# Side-chain changes in a minibinder directed at the phosphocarrier protein HPr

The surface covered by the binder in this study was a mostly helical patch of the phosphocarrier protein HPr from Halanaerobiaceae. It was formed by two stretches that lie apart in the sequence, and it presented a mixture of nonpolar, polar and positively charged side chains.

Target sequence: MKHLQQQVVEIRNKTGIHARSASTLVQKANSFYSEISLVYEGKEADAKSILAVMSLGIDYGREVVVKAEGEDEEFAIKTLTEFINDLEDGE

Starting design, an 88-residue minibinder: SSEEEDEKFKEKLIKELEELLRKAKKQGNEKLAKQVEILLKYLREDEFNKPTAELVKEVLQALAKMFPKFKDELEKIKKLVVEFIAKQ

The two are predicted to dock like this:
């Protein structure tokens, strides 16, 4: 059976998800067994791929959907959404 | 820079990344190998220009942080991209 979790997260840090924060997000995503994707402005990217995540151009004041499917999907969603929610200036 | 020069640099970049991919596979680093394969697919399918080179530079920088054992090799490739960008 497939399990799917998703959650919408607002991008509150002014830098968005680029370079340093993208690399950290991808590292965290790679620690999970689940398939994980980010949906941004109608585009979907594999959260375990640094190129895919950076190509989304996730920006301040927009929303991203975090999706996870797999054994640890709930923990993956919680961890990644908390990471995105906790981004501050200098990210 | 002309489109011919951009394509010639792109071919050089692809060859450097293919060598990195071979080393990553030989060392059993499947996570790095996967990232490099994705980057290679991107380069083979899209036009190579200054915006693309800037993205590739940032990806290589991120990979060097993620895979410290390959930092020197990744930084070498990034330097080539930085030099290409500077000539634009």
């Amino acid at each position: 059976m497939k399990h799917l979790q998703q959650q919408v997260v607002e991008i509150r840090n002014k830098t968005g998800i680029h370079a340093r924060s993208a690399s950290t997000l991808v590292q965290k995503a790679n620690s999970f067994y689940s398939e994980i994707s980010l949906v941004y402005e109608g585009k979907e990217a594999d959260a375990k791929s640094i190129l895919a995540v950076m190509s989304l151009g996730i920006d301040y004041g927009r929303e991203v959907v975090v999706k996870a499917e797999g054994e640890d999907e709930e923990f993956a969603i919680k961890t990644l959404t908390e990471f995105i929610n906790d981004l501050e200036d200098g990210e | 820079s002309s489109e011919e020069e951009d394509e010639k640099f792109k071919e050089k970049l692809i060859k450097e990344l293919e060598e990195l991919l071979r080393k990553a596979k030989k060392q059993g680093n499947e996570k790095l190998a996967k990232q490099v394969e994705i980057l290679l697919k991107y380069l083979r399918e899209d036009e190579f220009n200054k915006p693309t080179a800037e993205l590739v530079k940032e990806v290589l920088q991120a990979l060097a942080k993620m895979f410290p054992k390959f930092k020197d090799e990744l930084e070498k490739i990034k330097k080539l991209v930085v030099e290409f960008i500077a000539k634009q």

On the target, one helical stretch supplied A19, R20, S23, V26, Q27 and N30. The other supplied I50, L51, M54 and S55, preceded by the loop residues K48 and S49. At each step, a script introduced mutations into the best design so far, termed the baseline, and the variant was compared with it. Every structure described here, and every gain, loss or absence of change, was estimated by computation rather than measured.

## 1. I38T

When I38T was introduced, the predicted complex with the target was far tighter. The starting design could not be placed on HPr with any confidence, whereas the variant adopted a defined pose in which T38, on binder helix 2, rested against target L51. The smaller, more polar threonine may have suited the approach of this helix better than isoleucine, although one contact hardly explained so large an effect. I38T was carried forward.

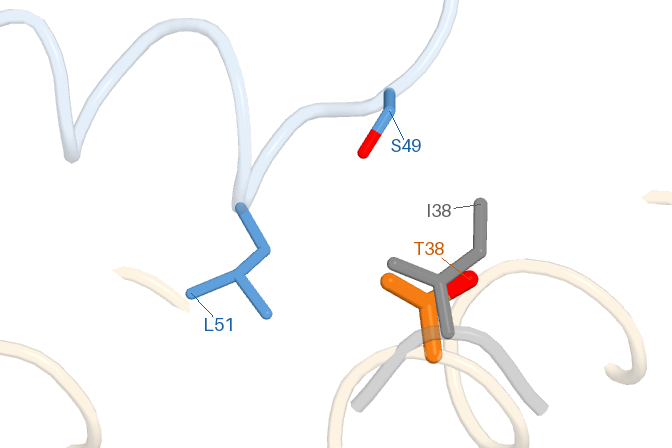
The I38T mutation beside target S49 and L51, with the old side chain in gray, the new one in orange and target residues in blue. Dashes in these pictures mark polar contacts in a single prediction; the discussion ignores those that don't recur across predictions.

## 2. Y42W/L63A

Swapped into the baseline, Y42W/L63A severely impaired predicted binding, and the binder took up a different pose. On helix 2, Y42 had lain against target L51, but W42 met target H18, A19, A22 and M54. On helix 3, L63 had packed against target I50, whereas A63 only grazed L51. Shortening the leucine plausibly removed a nonpolar support for the earlier pose, but this step did not separate the two mutations. Neither was retained.

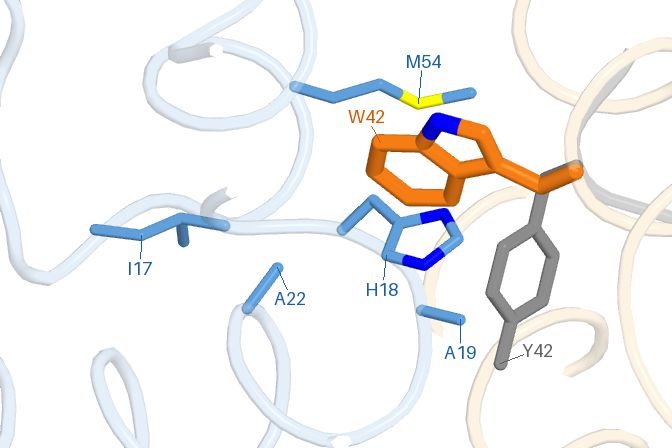
Y42W with target I17, H18, A19, A22 and M54, the old binder being laid onto the new pose.

## 3. K31L/E58D

Adding K31L/E58D to the binder was predicted to make binding tighter. On helix 2, K31 had scarcely reached target N30, and leucine now settled against it. On helix 3, shortening E58 to aspartate reduced its packing with target M54 to a marginal contact. The gain could have come from a better fit at N30, from drawing a carboxylate back from the nonpolar methionine, or from both. The pair entered the baseline.

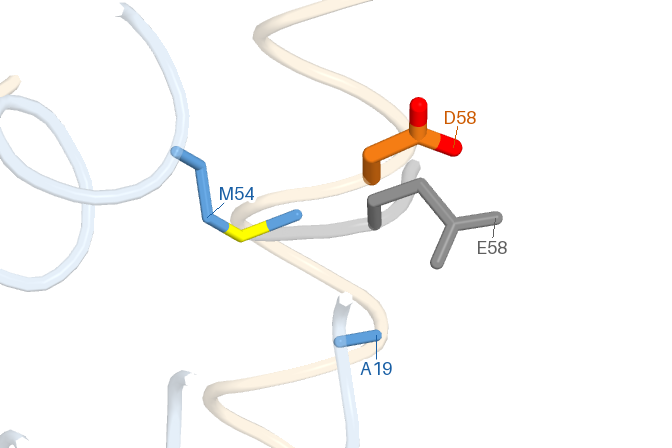
E58D, shown with target A19 and M54.

## 4. Q35D/D58V

For the Q35D/D58V variant, the computed strength of binding shrank greatly, and no reliable pose remained. Q35, on binder helix 2, had formed hydrogen bonds to the backbone of target K48 and I50 while also packing against I50. Binder D58 had merely brushed target M54. Aspartate is shorter than glutamine and lacks its amide donor, so the loss of those bonds was a likely cause, although the valine could have contributed. The variant was discarded.

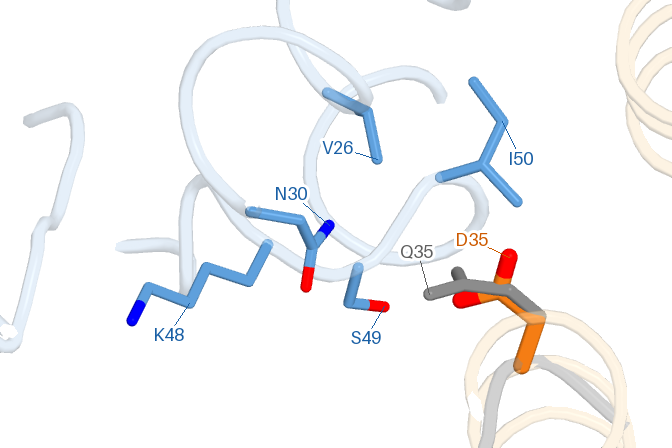
Q35D with target V26, N30, K48, S49 and I50, the variant being laid onto the earlier design's pose.

## 5. K65F/F84Y

With K65F/F84Y in place, recognition of the target was predicted to improve. K65, on binder helix 3, had held a positive charge close to target R20. Phenylalanine removed this pairing of like charges and lay against both A19 and R20, while binder V59 and A62 gained contacts with target M54 and A19, respectively. Position 84, on helix 4, made no lasting contact with HPr as either residue. The contacts therefore pointed to K65F, though it was not tested alone. Both mutations were carried forward.

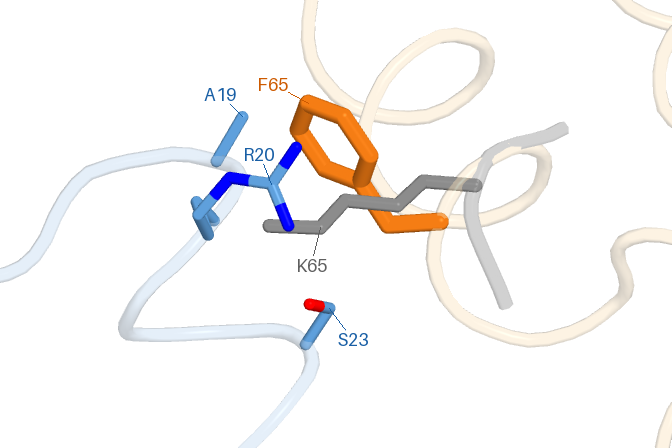
K65F next to target A19, R20 and S23.

## 6. D58F/M66V

When D58F/M66V was introduced, the modelled complex was far weaker. M66, on binder helix 3, had reached across target S23, V26, Q27 and I50, linking the two stretches of the site. Valine kept S23 and Q27 but lost the two nonpolar partners, presumably because it was too short. F58 packed against target M54 more fully than aspartate had, but any benefit was outweighed. The baseline was unchanged.

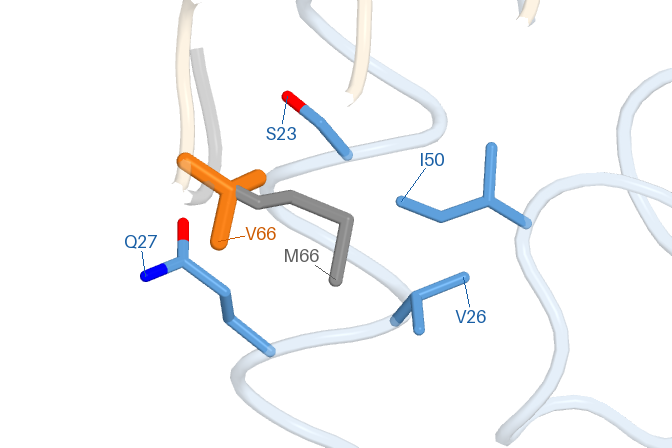
M66V among target S23, V26, Q27 and I50.

## 7. A62I/M66Y

Placed in the baseline, the helix 3 pair A62I/M66Y greatly impaired predicted binding. I62 added target M54 to the contacts that alanine had made with A19 and I50. Y66 formed a hydrogen bond to target S23 and still touched Q27, but lost V26 and I50.

Elsewhere, binder K34 gained a salt bridge with target D46, and binder T38 met target S49. However, binder V59, L63 and F65 parted from target M54, I50 and A19, respectively. The two larger side chains appeared to have disturbed the seating of helix 3, at a cost that new polar interactions did not repay. Neither mutation was kept.

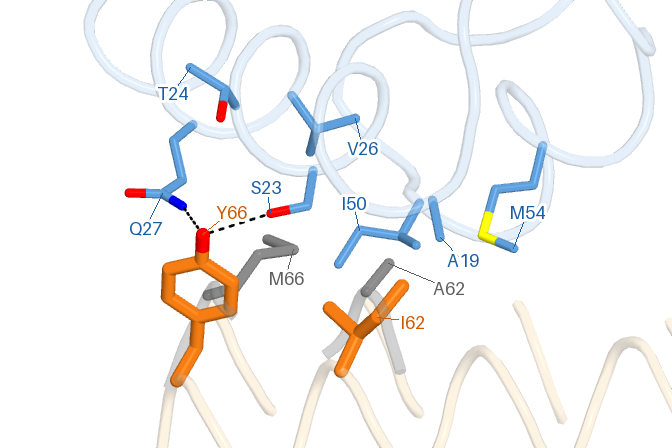
M66Y and A62I with target A19, S23, T24, V26, Q27, I50 and M54.

## 8. Y42W

Adding Y42W alone made essentially no difference to predicted binding. Tryptophan lay against target L51 as tyrosine had, while binder L55 gained a contact with target S55 and binder T38 lost its own with L51. This tolerance suggested that the loss in step 2 owed more to L63A, or to the combination, although the baseline had changed in between. Y42 was retained.

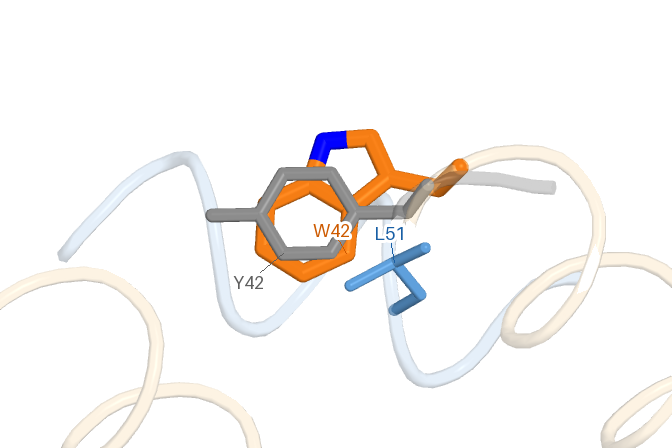
Y42W beside target L51.

## 9. Y42R

For the Y42R variant, the computed strength of binding persisted at about the baseline level. Arginine also rested on target L51, probably through the aliphatic part of its side chain, which can cover a nonpolar residue while the charged tip stays in water. An aromatic ring thus seemed unnecessary at this helix 2 position. The mutation was not adopted.

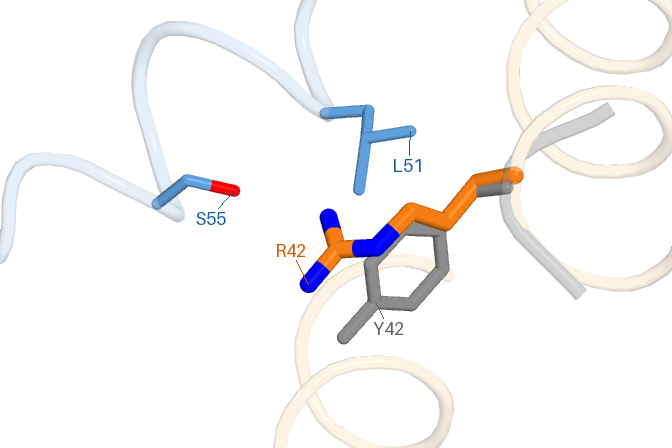
Y42R with target L51 and S55.

## 10. Q61E/F65L

With Q61E/F65L made on helix 3, recognition of the target was expected to continue largely unaltered. E61 packed against target A19, which glutamine had only skimmed, whereas L65 kept the contact with target R20 but gave up A19. Leucine may have been an adequate substitute for the ring, or the two changes at A19 may have offset each other. The baseline stood.

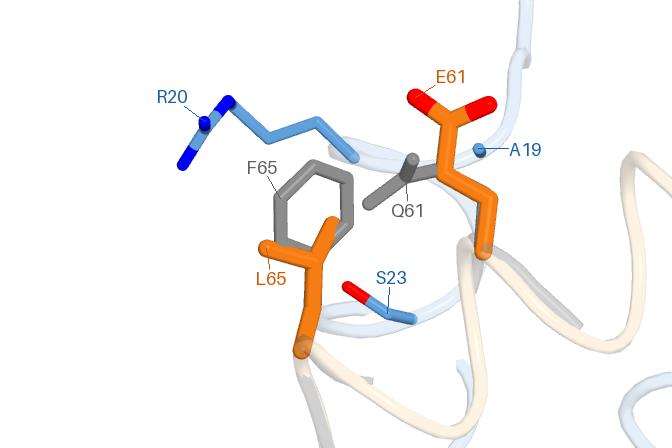
F65L and Q61E near target A19, R20 and S23.

## 11. L39M/F65Y

When L39M/F65Y was introduced, the predicted complex was about as tight as before. On helix 2, methionine made only slight contact with target L51, against which L39 had packed. On helix 3, Y65 preserved the ring's contacts with target A19 and R20 and added S23. Either both changes were minor or a loss balanced a gain, and neither was carried forward.

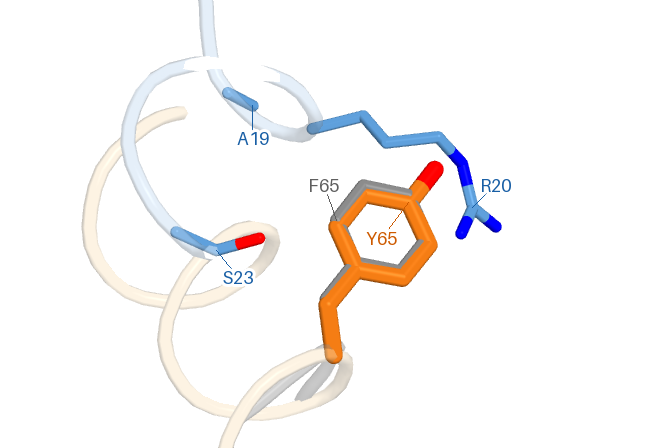
F65Y alongside target A19, R20 and S23.

## 12. F48M/K78H

Swapped into the baseline, F48M/K78H did not appreciably alter modelled binding. Binder position 48 lay in a loop and position 78 on helix 4. Neither made persistent contact with HPr before or after mutation, which was consistent with the neutral result. The original residues were kept.

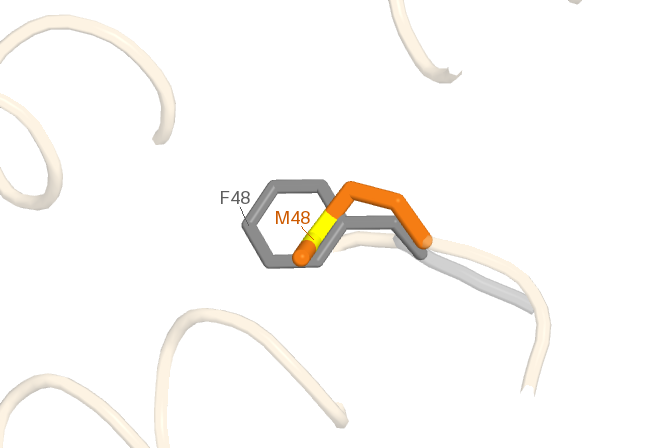
F48M, with no target residue close enough to be drawn.

## 13. L31V/M66I

Adding L31V/M66I to the binder was predicted to make binding weaker. The shorter V31 hardly reached target N30, on which leucine had rested. Isoleucine at position 66 retained target S23 but lost V26, Q27 and I50, and binder V59 lost target M54. Although similar to methionine in size, isoleucine branches near the backbone and probably could not extend as far. Both positions lost packing, so the cost could not be assigned to one. The pair was rejected.

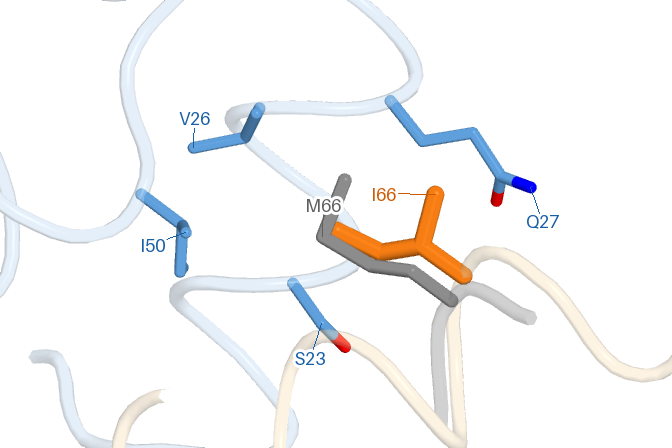
M66I with target S23, V26, Q27 and I50.

## 14. D58N

For the D58N variant, predicted binding strength held roughly steady. Asparagine, like aspartate, made only glancing contact with target A19 and M54. Because this mutation removed a charge with little change in shape, the negative charge at this helix 3 position appeared to matter little. D58 remained in the baseline.

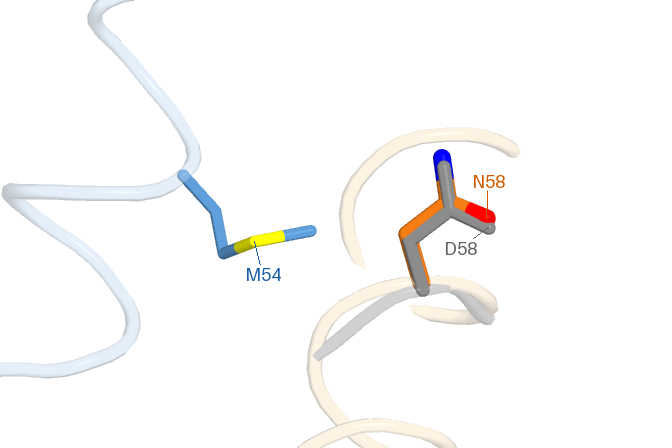
D58N near target M54.

## 15. Y42W/L63F

Once Y42W/L63F was made, computed recognition of the target continued much as before. W42 stayed on target L51, and F63 took over the leucine's contact with target I50. Binder Q35, T38 and M66 lost their packing with target I50, L51 and S23, respectively, without evident cost. Set beside step 2, which used an earlier baseline, this suggested that position 63 needed nonpolar bulk more than a particular shape. The variant was not adopted.

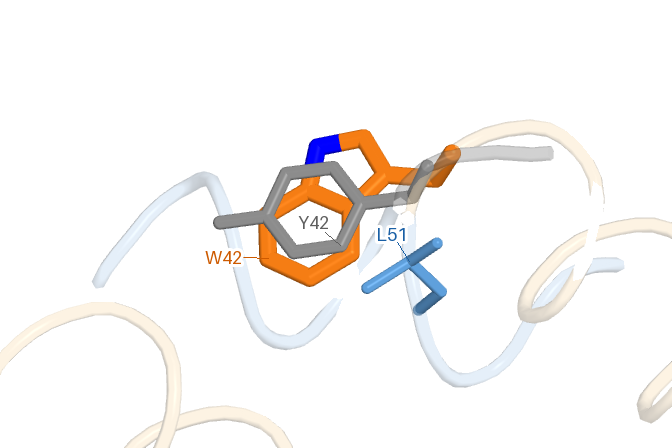
Y42W in the Y42W/L63F variant, beside target L51.

## 16. Q35Y

When Q35Y was introduced, the predicted complex was far weaker. Tyrosine kept a hydrogen bond to the backbone of target K48, formed another to N30 and packed against S49 and I50, but the glutamine's bond to the I50 backbone was gone. Along helix 2, L31 also lost target N30 and L39 lost target L51. The bulky ring probably displaced its neighbours while failing to reproduce the paired backbone bonds of the amide. This single mutation tied the loss directly to position 35, and glutamine was retained.

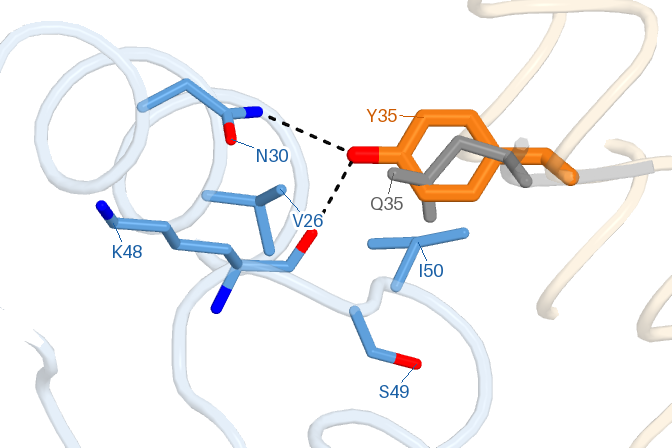
Q35Y among target V26, N30, K48, S49 and I50.

## 17. F65S/M66V

Introduced into the baseline, F65S/M66V sharply impaired modelled binding. Serine gave up the ring's contacts with target A19 and R20 and only brushed S23. As in step 6, V66 touched target S23 and Q27 but not V26 or I50, and here binder V59 also lost target M54. Shortening two adjacent side chains presumably deprived this part of helix 3 of much of its grip. The pair was discarded.

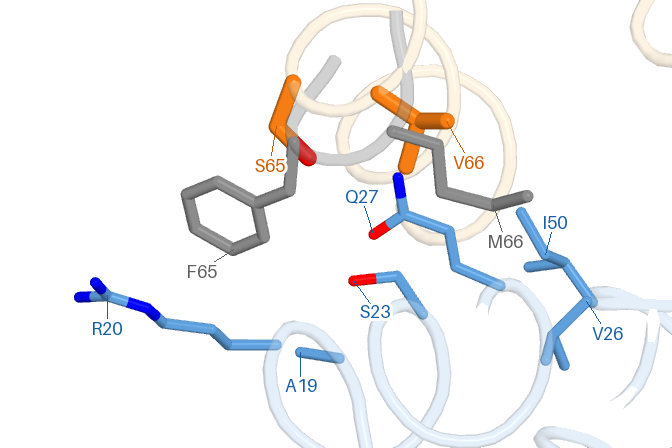
M66V and F65S with target A19, R20, S23, V26, Q27 and I50.

## The resulting design and the preferences of the site

The best design was the baseline established in step 5, carrying K31L/I38T/E58D/K65F/F84Y. It was predicted to bind far better than the starting design, and its interface was modelled with confidence.

Final sequence: SSEEEDEKFKEKLIKELEELLRKAKKQGNELLAKQVETLLKYLREDEFNKPTAELVKDVLQALAFMFPKFKDELEKIKKLVVEYIAKQ

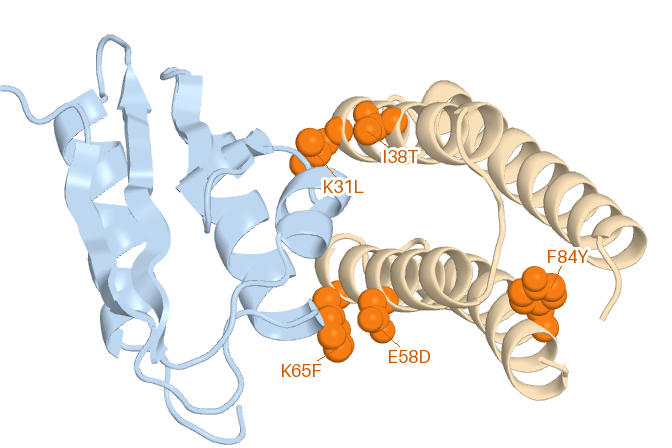
The whole final complex, with the target in pale blue, the binder in pale orange and the side chains that differ from the start as orange spheres.

The predictions favored two binder helices presenting a largely nonpolar face to target I50, L51 and M54, secured by one polar anchor. That anchor was glutamine at binder position 35, bonded to the backbone of target K48 and I50. Elsewhere on helix 2, L31 met target N30, while T38, L39 and Y42 surrounded target L51. Threonine was strongly preferred to isoleucine at position 38, although its L51 contact proved dispensable, and position 42 accepted tyrosine, tryptophan or arginine.

On helix 3, L55 and V59 covered target L51 and M54, and the small A62 fitted against target A19 and I50. The models favored a large nonpolar residue at position 63, a sizeable uncharged one at position 65 beside target R20, and the long, flexible methionine at position 66, the only residue tried there that reached target V26 and I50. Position 58 accepted aspartate or asparagine.

The predictions argued against replacing Q35, and against branched or aromatic residues at position 66, alanine at 63, and lysine or serine at 65, although the evidence at those three positions came only from paired mutations. In the models, new hydrogen bonds or a salt bridge did not make up for losing the full backbone anchor or the nonpolar packing around it.